# Fitting a nanobody to a Devosia ACT domain

A leucine in a surface loop is the landmark of this site on the target, an ACT domain-containing protein from unclassified Devosia. The site also takes in a helix and a strand edge. The binder is a 124-residue nanobody, numbered sequentially along its chain.

Target sequence: MPADVVVSNNLSEKFTVIEVSGLDRTGLLHSLTREISDLNLTIGSAHIGTYGEKAVDVFYVTDLTGQKIASKPRQRKIHAALLDVFNPKPVEERAKAVNS

Starting binder: QVQLQESGGGLVQAGGSLRLSCAASGRTFSIKFMGWFRQAPGKEREFVATVNRRRGSVVYADFVKGRFTLSRDNAKNMVYLQMNSLKPEDTAVYYCGAIALERSGNTLSTRTYWGQGTQVTVSS

Structure prediction before any mutation:
Amino acid sequence: MPADVVVSNNLSEKFTVIEVSGLDRTGLLHSLTREISDLNLTIGSAHIGTYGEKAVDVFYVTDLTGQKIASKPRQRKIHAALLDVFNPKPVEERAKAVNS
Amino acid sequence: QVQLQESGGGLVQAGGSLRLSCAASGRTFSIKFMGWFRQAPGKEREFVATVNRRRGSVVYADFVKGRFTLSRDNAKNMVYLQMNSLKPEDTAVYYCGAIALERSGNTLSTRTYWGQGTQVTVSS
């Protein structure tokens, strides 16, 4: 089952809406929320759904100042980072990642 | 649930420095971000600086321009705001804020916890 991430600014006046779907697994939600936090996003609300083996989660997010994510480059970074949660990197690559 | 205690505010002359401290207690494991906001009389509360507790990265408001430095001590659940080159326009009540991720069933949300605030007054 392919993973999918959709980032939209057209579904809410206050929030950027992120829909994530893919094969469910132990720890998936924790990994998704950890990544969202690592991107300096605040979850206003989210709905967590499981339909058989498929996870479908919808996150309503802002930046740390409470605003939507208007930057297209930042939206693309969010999209890529969350898609990667379904294809986790080797442990050694994560250990080399730059942290601030 | 989460309680915040600020300290370090006071009166200082323009160009001076202050160091604000904030300690978090209670259910601190859920806190994702900690930082500082400020509110001058007649204005809305505005963002100053926030640190990502896991990553350690800090986001500053544009007006800070390198004058303030936010640091953390996760072992003590503390954040500190070193405020240098203070200007009269920095006069405000400074609030420590903690942004926590909380779950209820199939719903997630964040909650922001606030301290009581500490007054910073910068005289010209």

Every structure here is computed, and every verdict on binding is a prediction, with nothing measured.

At the start, the binder's CDR1 and CDR2 loops meet the target's helix around Ser37 and Asp38 and its loop residues Asn40 and Leu64. CDR3 runs along the target's strand from Thr42 to Ile48. Each candidate is built from and compared with the parent sequence, meaning the best design so far. Changes are always in the binder.

## The helix end and neighbouring loops

How does a candidate with Arg55→Lys, Gly56→Glu and Arg103→Trp compare with the parent sequence in affinity?

Result: It is predicted to fall far short. In the parent, Arg55 rests against the target's Asp38, Gly56 has no consistent contact, and Arg103 only grazes the target's Leu29 and Ile48. The candidate cannot be placed reliably on the target, and no single change can be blamed.

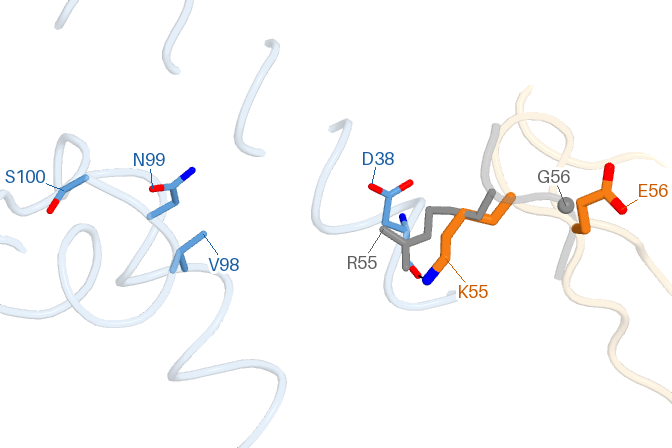
Arg55→Lys and Gly56→Glu near the target's Asp38, with old side chains gray, new ones orange and target residues blue. Only one of the repeated predictions is pictured each time, with dashes for its possible hydrogen bonds; the text follows the consensus of the predictions, so the two can differ.

Does Arg55→Tyr leave the binder holding the target better or worse?

Result: Much worse, by prediction. The CDR2 arginine lies against the target's Asp38, whereas the tyrosine candidate has no dependable binding position. A large, uncharged ring may be a poor substitute for a flexible chain beside this acid.

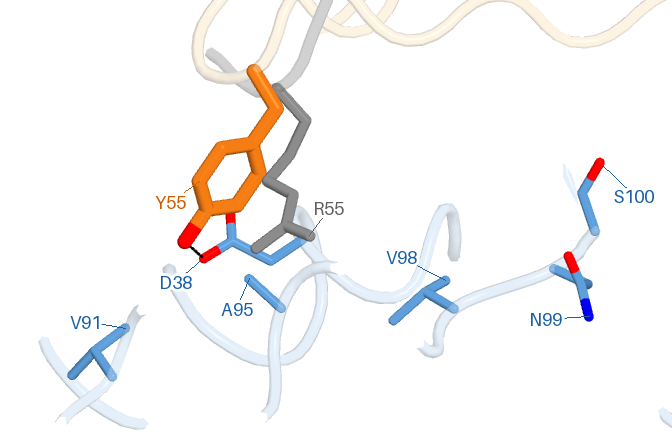
Arg55→Tyr with the target's Asp38, Val98 and Asn99.

Do Phe33→Val and Ser57→Gln together improve, impair or maintain binding?

Result: They likely impair it severely. Phe33, in CDR1, nestles among the target's Ser37, Asn40, Leu41 and Leu64, while Ser57 just brushes the target's Asn40. No convincing complex emerges. Valine may be too short to span the ring's contacts, though the two changes are not separated here.

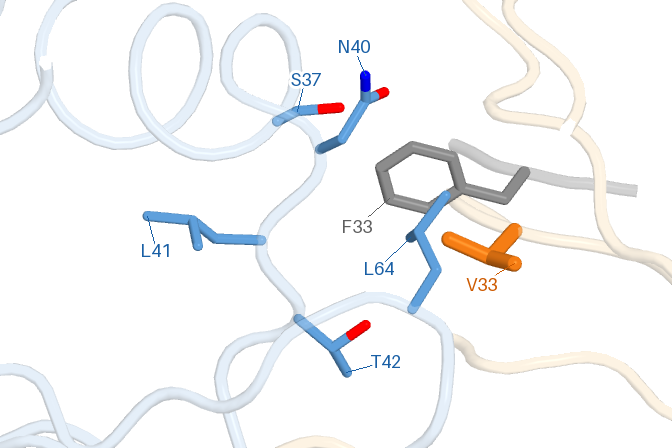
Phe33→Val among the target's Ser37, Asn40, Leu41 and Leu64.

Is Phe33→Tyr an upgrade?

Result: No, it is predicted to be a large downgrade. Tyrosine adds only a hydroxyl, yet the binder loses its well-defined placement. The niche between the target's Ser37 and Leu64 may lack room, or a hydrogen-bond partner, for a polar tip.

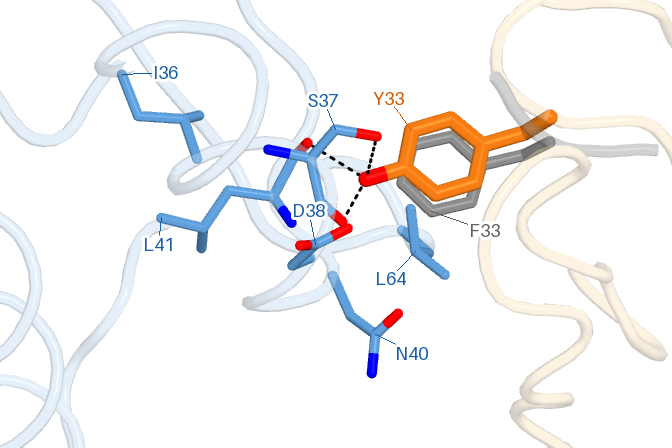
Phe33→Tyr beside the target's Ser37, Asn40, Leu41 and Leu64.

How does Val59→Trp compare with the parent sequence?

Result: Its predicted affinity falls short. Valine and tryptophan at this CDR2 position both lean on the target's Leu64. The larger side chain finds no additional partner, and the contacts do not explain the decline.

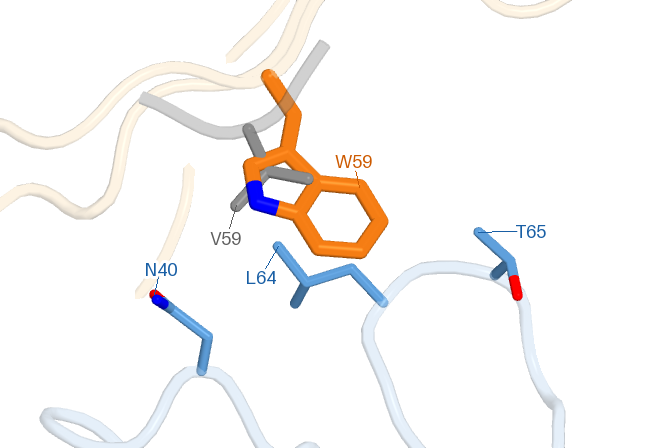
Val59→Trp near the target's Asn40, Leu64 and Thr65.

With Arg55→Lys alone, does the candidate hold the target more or less tightly than the parent sequence?

Result: Neither; predicted binding looks about equal, and the parent stays. Lysine, also long and positive, lies against the target's Asp38 as arginine does. This suggests that the first candidate suffers from Gly56→Glu, Arg103→Trp or the combination of changes.

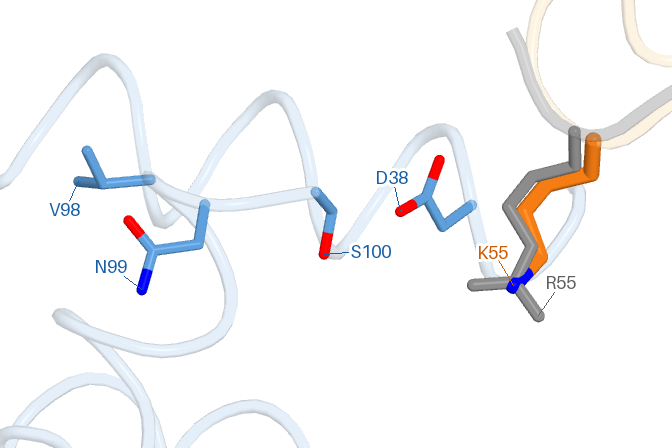
Arg55→Lys beside the target's Asp38.

What is the likely effect of Phe33→Met with Gly56→Ser?

Result: They likely impair binding greatly. Phe33's fit against the target's helix and loops gives way to an uncertain placement. Flexible methionine may not stand in for a flat ring. Gly56 has no regular partner, but replacing a glycine can strain a turn, so either change could contribute.

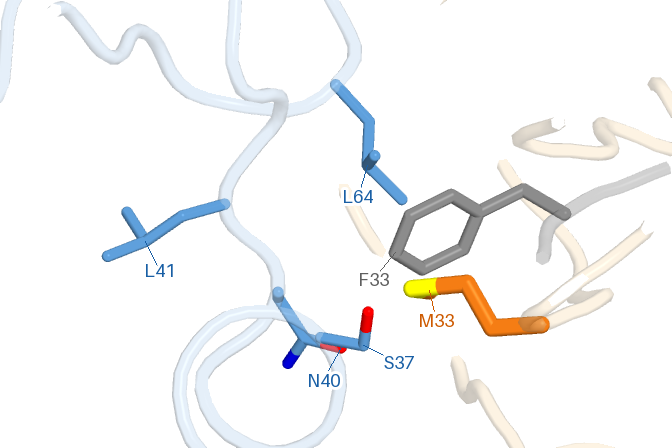
Phe33→Met with the target's Ser37, Asn40, Leu41 and Leu64.

## CDR3 and the strand edge

Is Leu108→Gly an upgrade?

Result: No, the prediction is a steep downgrade. Leu108 makes a backbone hydrogen bond to the target's Ala46 and packs against that residue and the target's Ile48. With glycine, no reliable complex is found. Glycine could still form the bond, so the likelier causes are lost hydrophobic packing and a floppier loop.

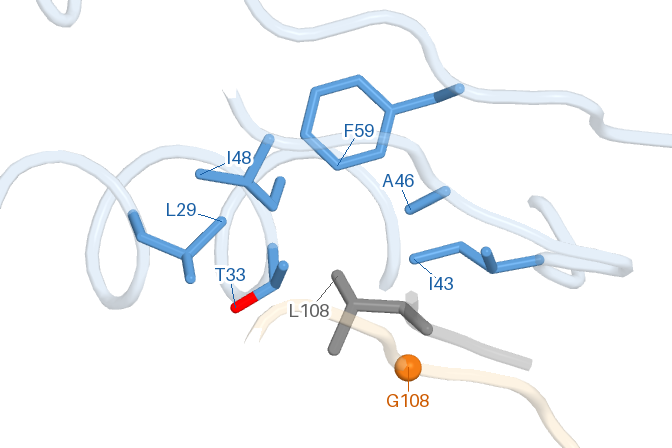
Leu108→Gly facing the target's Leu29, Ala46 and Ile48.

How does Thr110→His with Arg111→Glu compare with the parent sequence?

Result: It outperforms the parent in predicted affinity, and both changes carry forward. Histidine keeps threonine's packing on the target's Thr42 and Ile43 and its hydrogen bonds to the latter's backbone. Position 111 has no lasting contact with either charge. Elsewhere, Leu108 reaches the target's Leu29, while Thr50 leaves the target's Leu64 and Leu101 leaves its Ile43. The interface shifts a little, but neither change can take sole credit.

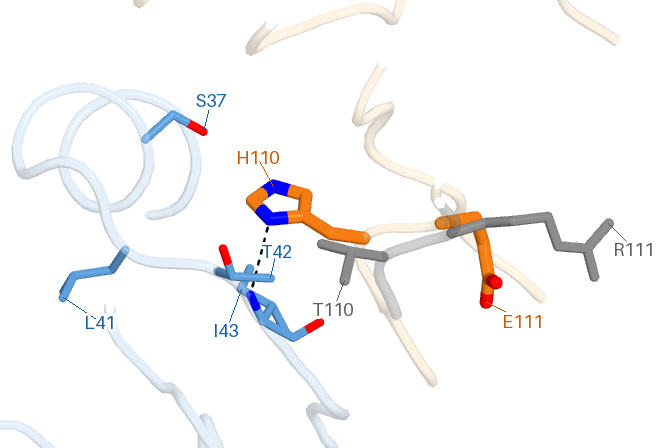
Thr110→His and Arg111→Glu near the target's Ser37, Thr42 and Ile43.

Does the Arg103→Phe candidate bind better or worse than the parent sequence?

Result: Worse, as modelled. Arginine only skims the target's Leu29 and Ile48. Phenylalanine settles onto that leucine, and Leu108 picks up the target's Ile43. These sensible-looking hydrophobic contacts do not account for the loss, a reminder that added contacts need not mean a better design.

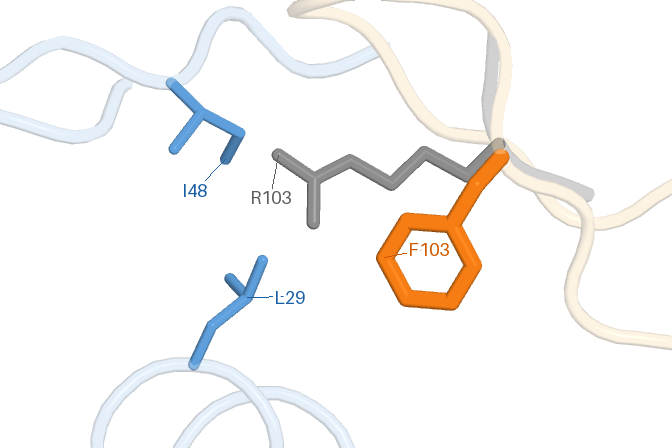
Arg103→Phe with the target's Leu29 and Ile48.

Does Leu108→Trp improve, impair or maintain binding?

Result: It likely impairs it badly. Tryptophan retains contact with the target's Leu29 and Ile48 and the backbone bond to its Ala46, but no longer packs against that alanine. Together with the glycine candidate, this suggests a hydrophobic patch that suits a medium-sized side chain.

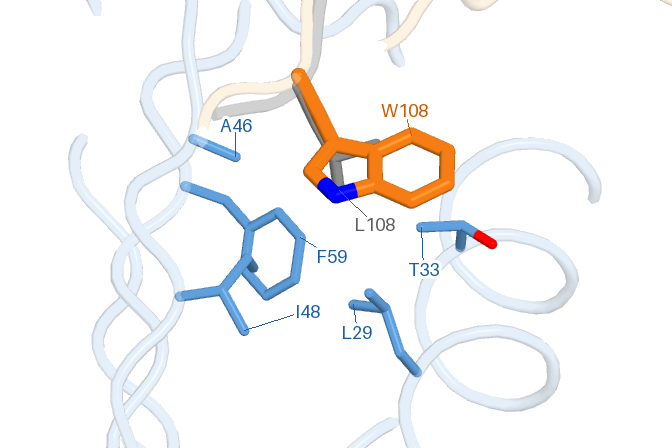
Leu108→Trp among the target's Leu29, Thr33, Ala46 and Ile48.

## Around Ser37 and Asn40

Is Phe33→Leu an upgrade?

Result: No, it is a major downgrade in the prediction. In the current parent, the ring touches the target's Ser37, Asn40 and Leu64. With leucine, the binder has no trustworthy position. Since leucine is also hydrophobic, phenylalanine's size and flat shape probably matter.

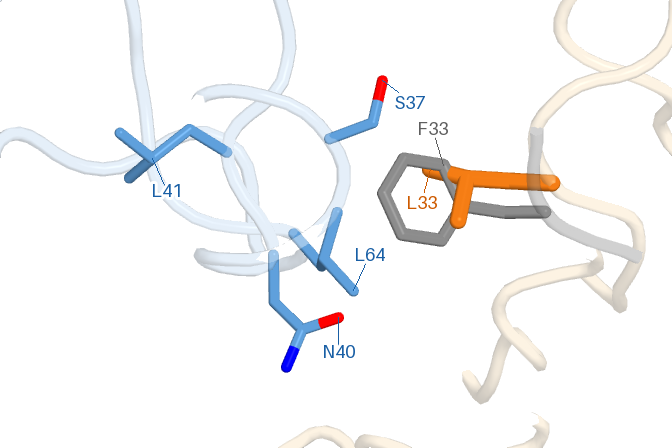
Phe33→Leu beside the target's Ser37, Asn40, Leu41 and Leu64.

How do Lys32→Gly, Phe33→Leu and Ser57→Gly together compare with the parent sequence?

Result: They are expected to fall far short. Besides removing the ring, they take away Lys32's contact with the target's Ser37 and Ser57's faint touch on its Asn40. The placement is again unresolved. Phe33→Leu does this by itself, so little can be learned about the glycines beyond their failure to rescue it.

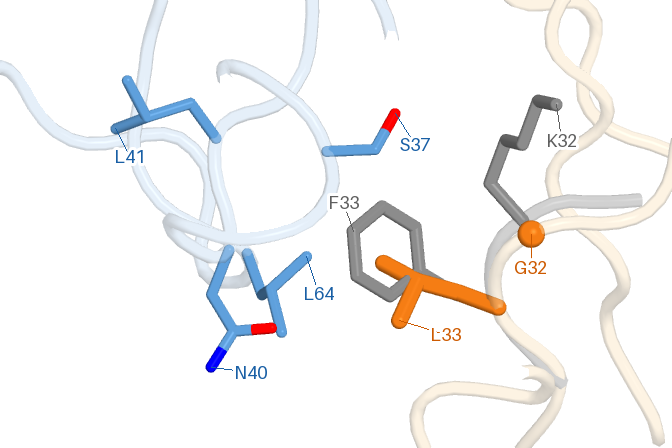
Phe33→Leu and Lys32→Gly overlaid on the parent's pose, near the target's Ser37, Asn40 and Leu64.

## The strand and its helical flank

Do Asn106→Tyr and Leu108→Ile leave the binder with a better or worse hold on the target?

Result: Predicted binding is worse. Asn106 pairs its backbone with the target's Ile48, whereas tyrosine loses that hydrogen bond and only brushes the strand. Ile108 keeps the backbone bond to the target's Ala46 and contact with its Leu29 and Ile48, trading packing on the alanine for the target's Thr33. The missing bond is a plausible cause, though it is not isolated.

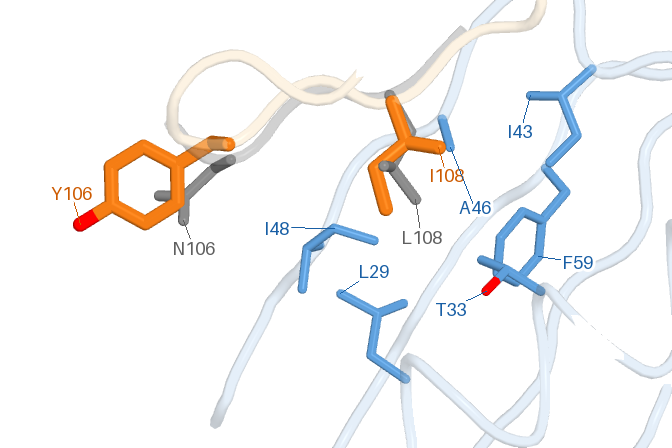
Leu108→Ile and Asn106→Tyr near the target's Leu29, Thr33, Ala46 and Ile48.

What is the likely effect of Ser57→Arg with Ser109→Thr?

Result: They likely impair binding. Where Ser57 grazes the target's Asn40, arginine hydrogen-bonds to the backbone of the target's Asp38, and Arg55 gains a salt bridge to that same residue. Thr109, like serine, sits only loosely by the target's Ile43 and Gly44, now brushing its Ser45 too. The contacts offer no clear reason for the setback.

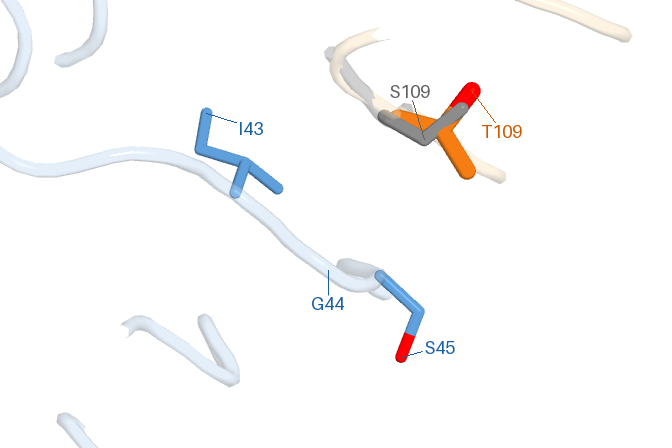
Ser109→Thr along the target's Ile43, Gly44 and Ser45.

Is the combination of Val58→Ile, Thr107→Tyr and Leu108→Ile an upgrade?

Result: Yes, it is a predicted upgrade, and all three carry forward. Thr107 scarcely reaches the target's Ala46 and His47, but tyrosine packs against the histidine, a pairing well suited to two rings. Ile108 gives up packing on the target's Ala46 while keeping the backbone bond to it and contact with the target's Leu29 and Ile48. Position 58 stays without a regular partner. Tyr107 is an attractive explanation, but it is never tested alone.

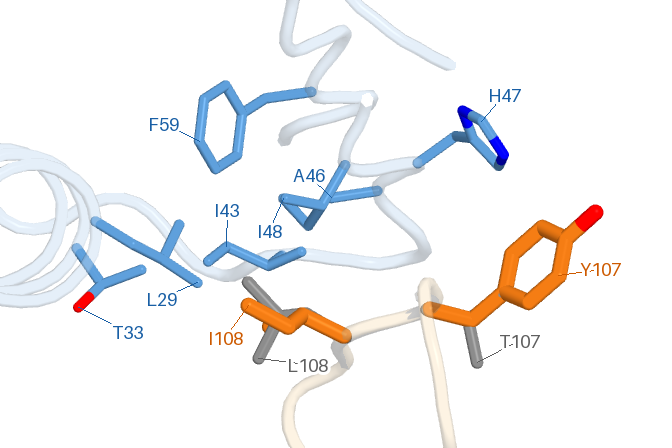
Leu108→Ile and Thr107→Tyr with the target's Leu29, Ala46, His47 and Ile48.

## Along the helix face

How does Lys32→Asn compare with the parent sequence?

Result: It outperforms the parent in modelled affinity and carries forward. Both side chains touch the target's Ser37, but with asparagine, neighbouring Phe33 also packs against the target's Leu41 and Thr42. The shorter, neutral residue may let the ring seat more fully.

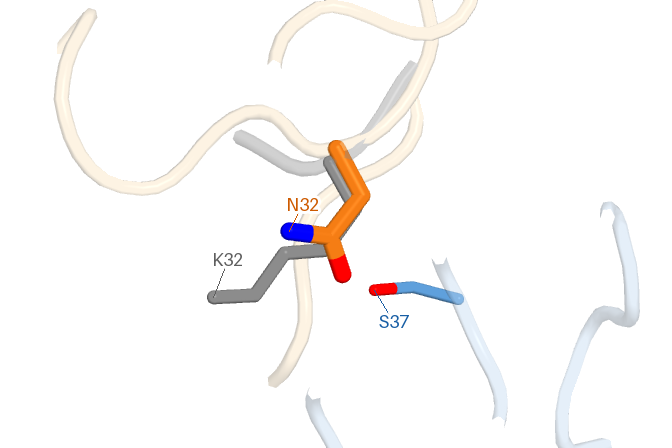
Lys32→Asn beside the target's Ser37.

With Arg55→His, Asn106→His and Ile108→Val, does the candidate bind better or worse than the parent sequence?

Result: Neither; computed binding is about equal, so the parent stays. His55 keeps contact with the target's Asp38 and adds a hydrogen bond to its backbone. His106 preserves the backbone pairing with the target's Ile48 and adds another bond there, while His110 gains one to the target's Ser37. The smaller Val108 holds on to the target's Ala46 backbone and Ile48 but loses its Leu29. Gains and losses may cancel.

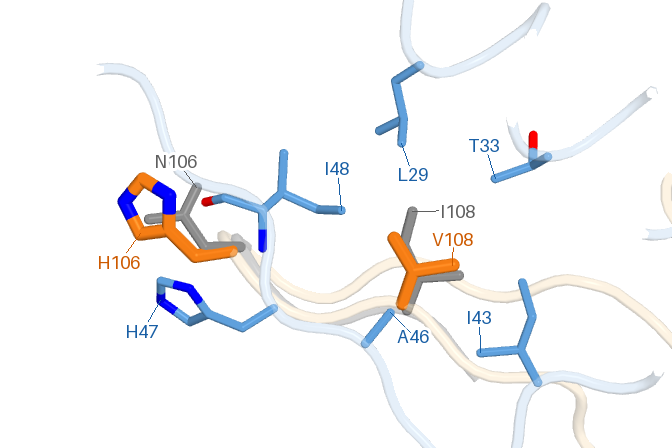
Ile108→Val and Asn106→His near the target's Leu29, Ala46, His47 and Ile48.

Do Phe33→Leu and Arg54→Glu improve, impair or maintain binding?

Result: They likely impair it sharply. Arg54 forms a salt bridge with the target's Asp38 but sits near the like-charged target Arg34. Glutamate instead bridges to that arginine and hydrogen-bonds to the target's His30. Leu33, however, keeps only the target's Leu64 among the ring's partners.

The surroundings rearrange as well. Asn32 and Asn52 let go of the target's Ser37, and Phe47 leaves its Thr65. The binder's Phe37, Thr50 and Asn52 find the target's Leu64, Asn40 and Asp38, respectively. Because Phe33→Leu alone is so damaging in an earlier parent, the value of the charge reversal remains unknown.

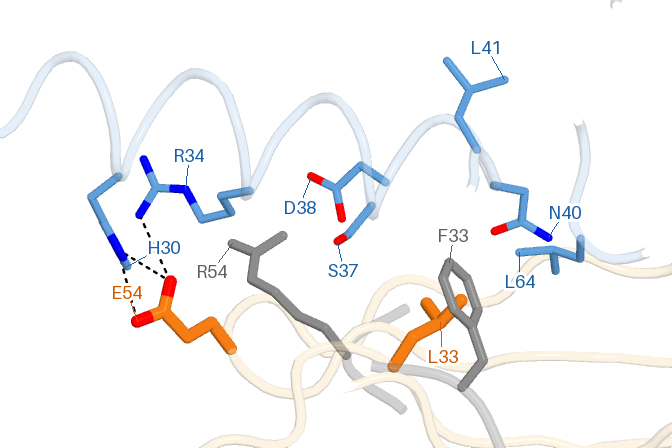
Phe33→Leu and Arg54→Glu with the target's His30, Arg34, Ser37, Asp38 and Leu64.

## The interface as a whole

The best design carries Lys32→Asn, Val58→Ile, Thr107→Tyr, Leu108→Ile, Thr110→His and Arg111→Glu. It is predicted to bind far better than the starting binder, with a confidently modelled interface.

Final binder: QVQLQESGGGLVQAGGSLRLSCAASGRTFSINFMGWFRQAPGKEREFVATVNRRRGSIVYADFVKGRFTLSRDNAKNMVYLQMNSLKPEDTAVYYCGAIALERSGNYISHETYWGQGTQVTVSS

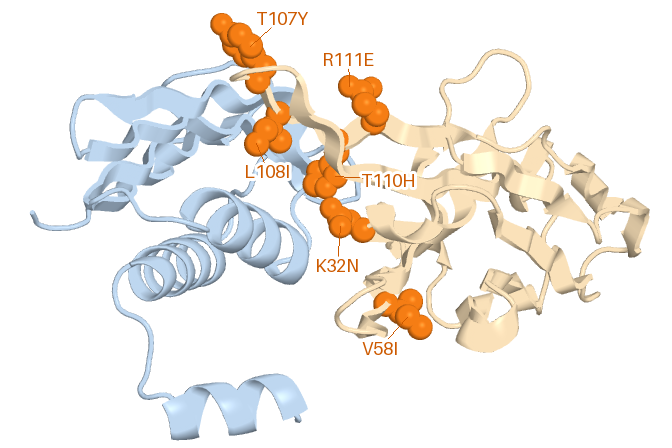
The whole final complex, with the target pale blue, the binder pale orange and side chains that differ from the start as orange spheres.

The predictions favor phenylalanine at binder position 33, between the target's helix and Leu64. Every candidate replacing it does far worse, including those with tyrosine or leucine alone. Next door, they prefer asparagine to lysine at 32.

Along the strand, they favor keeping the backbone hydrogen bonds from binder positions 106, 108 and 110 to the target's Ile48, Ala46 and Ile43. Position 108 suits a medium, branched hydrophobic side chain, with glycine and tryptophan both strongly disfavored. Tyr107 against the target's His47, and His110 with Glu111, belong to favored combinations whose individual contributions are unresolved.

At the helix end, the best design retains Asn52's hydrogen bonds to the target's Ser37 and Asn40, and Arg54's salt bridge to its Asp38. Binder position 55 accepts arginine or lysine, and possibly histidine. The predictions argue against tyrosine there, tryptophan at 59 and phenylalanine at 103: on this target, a larger ring or an extra contact is not enough.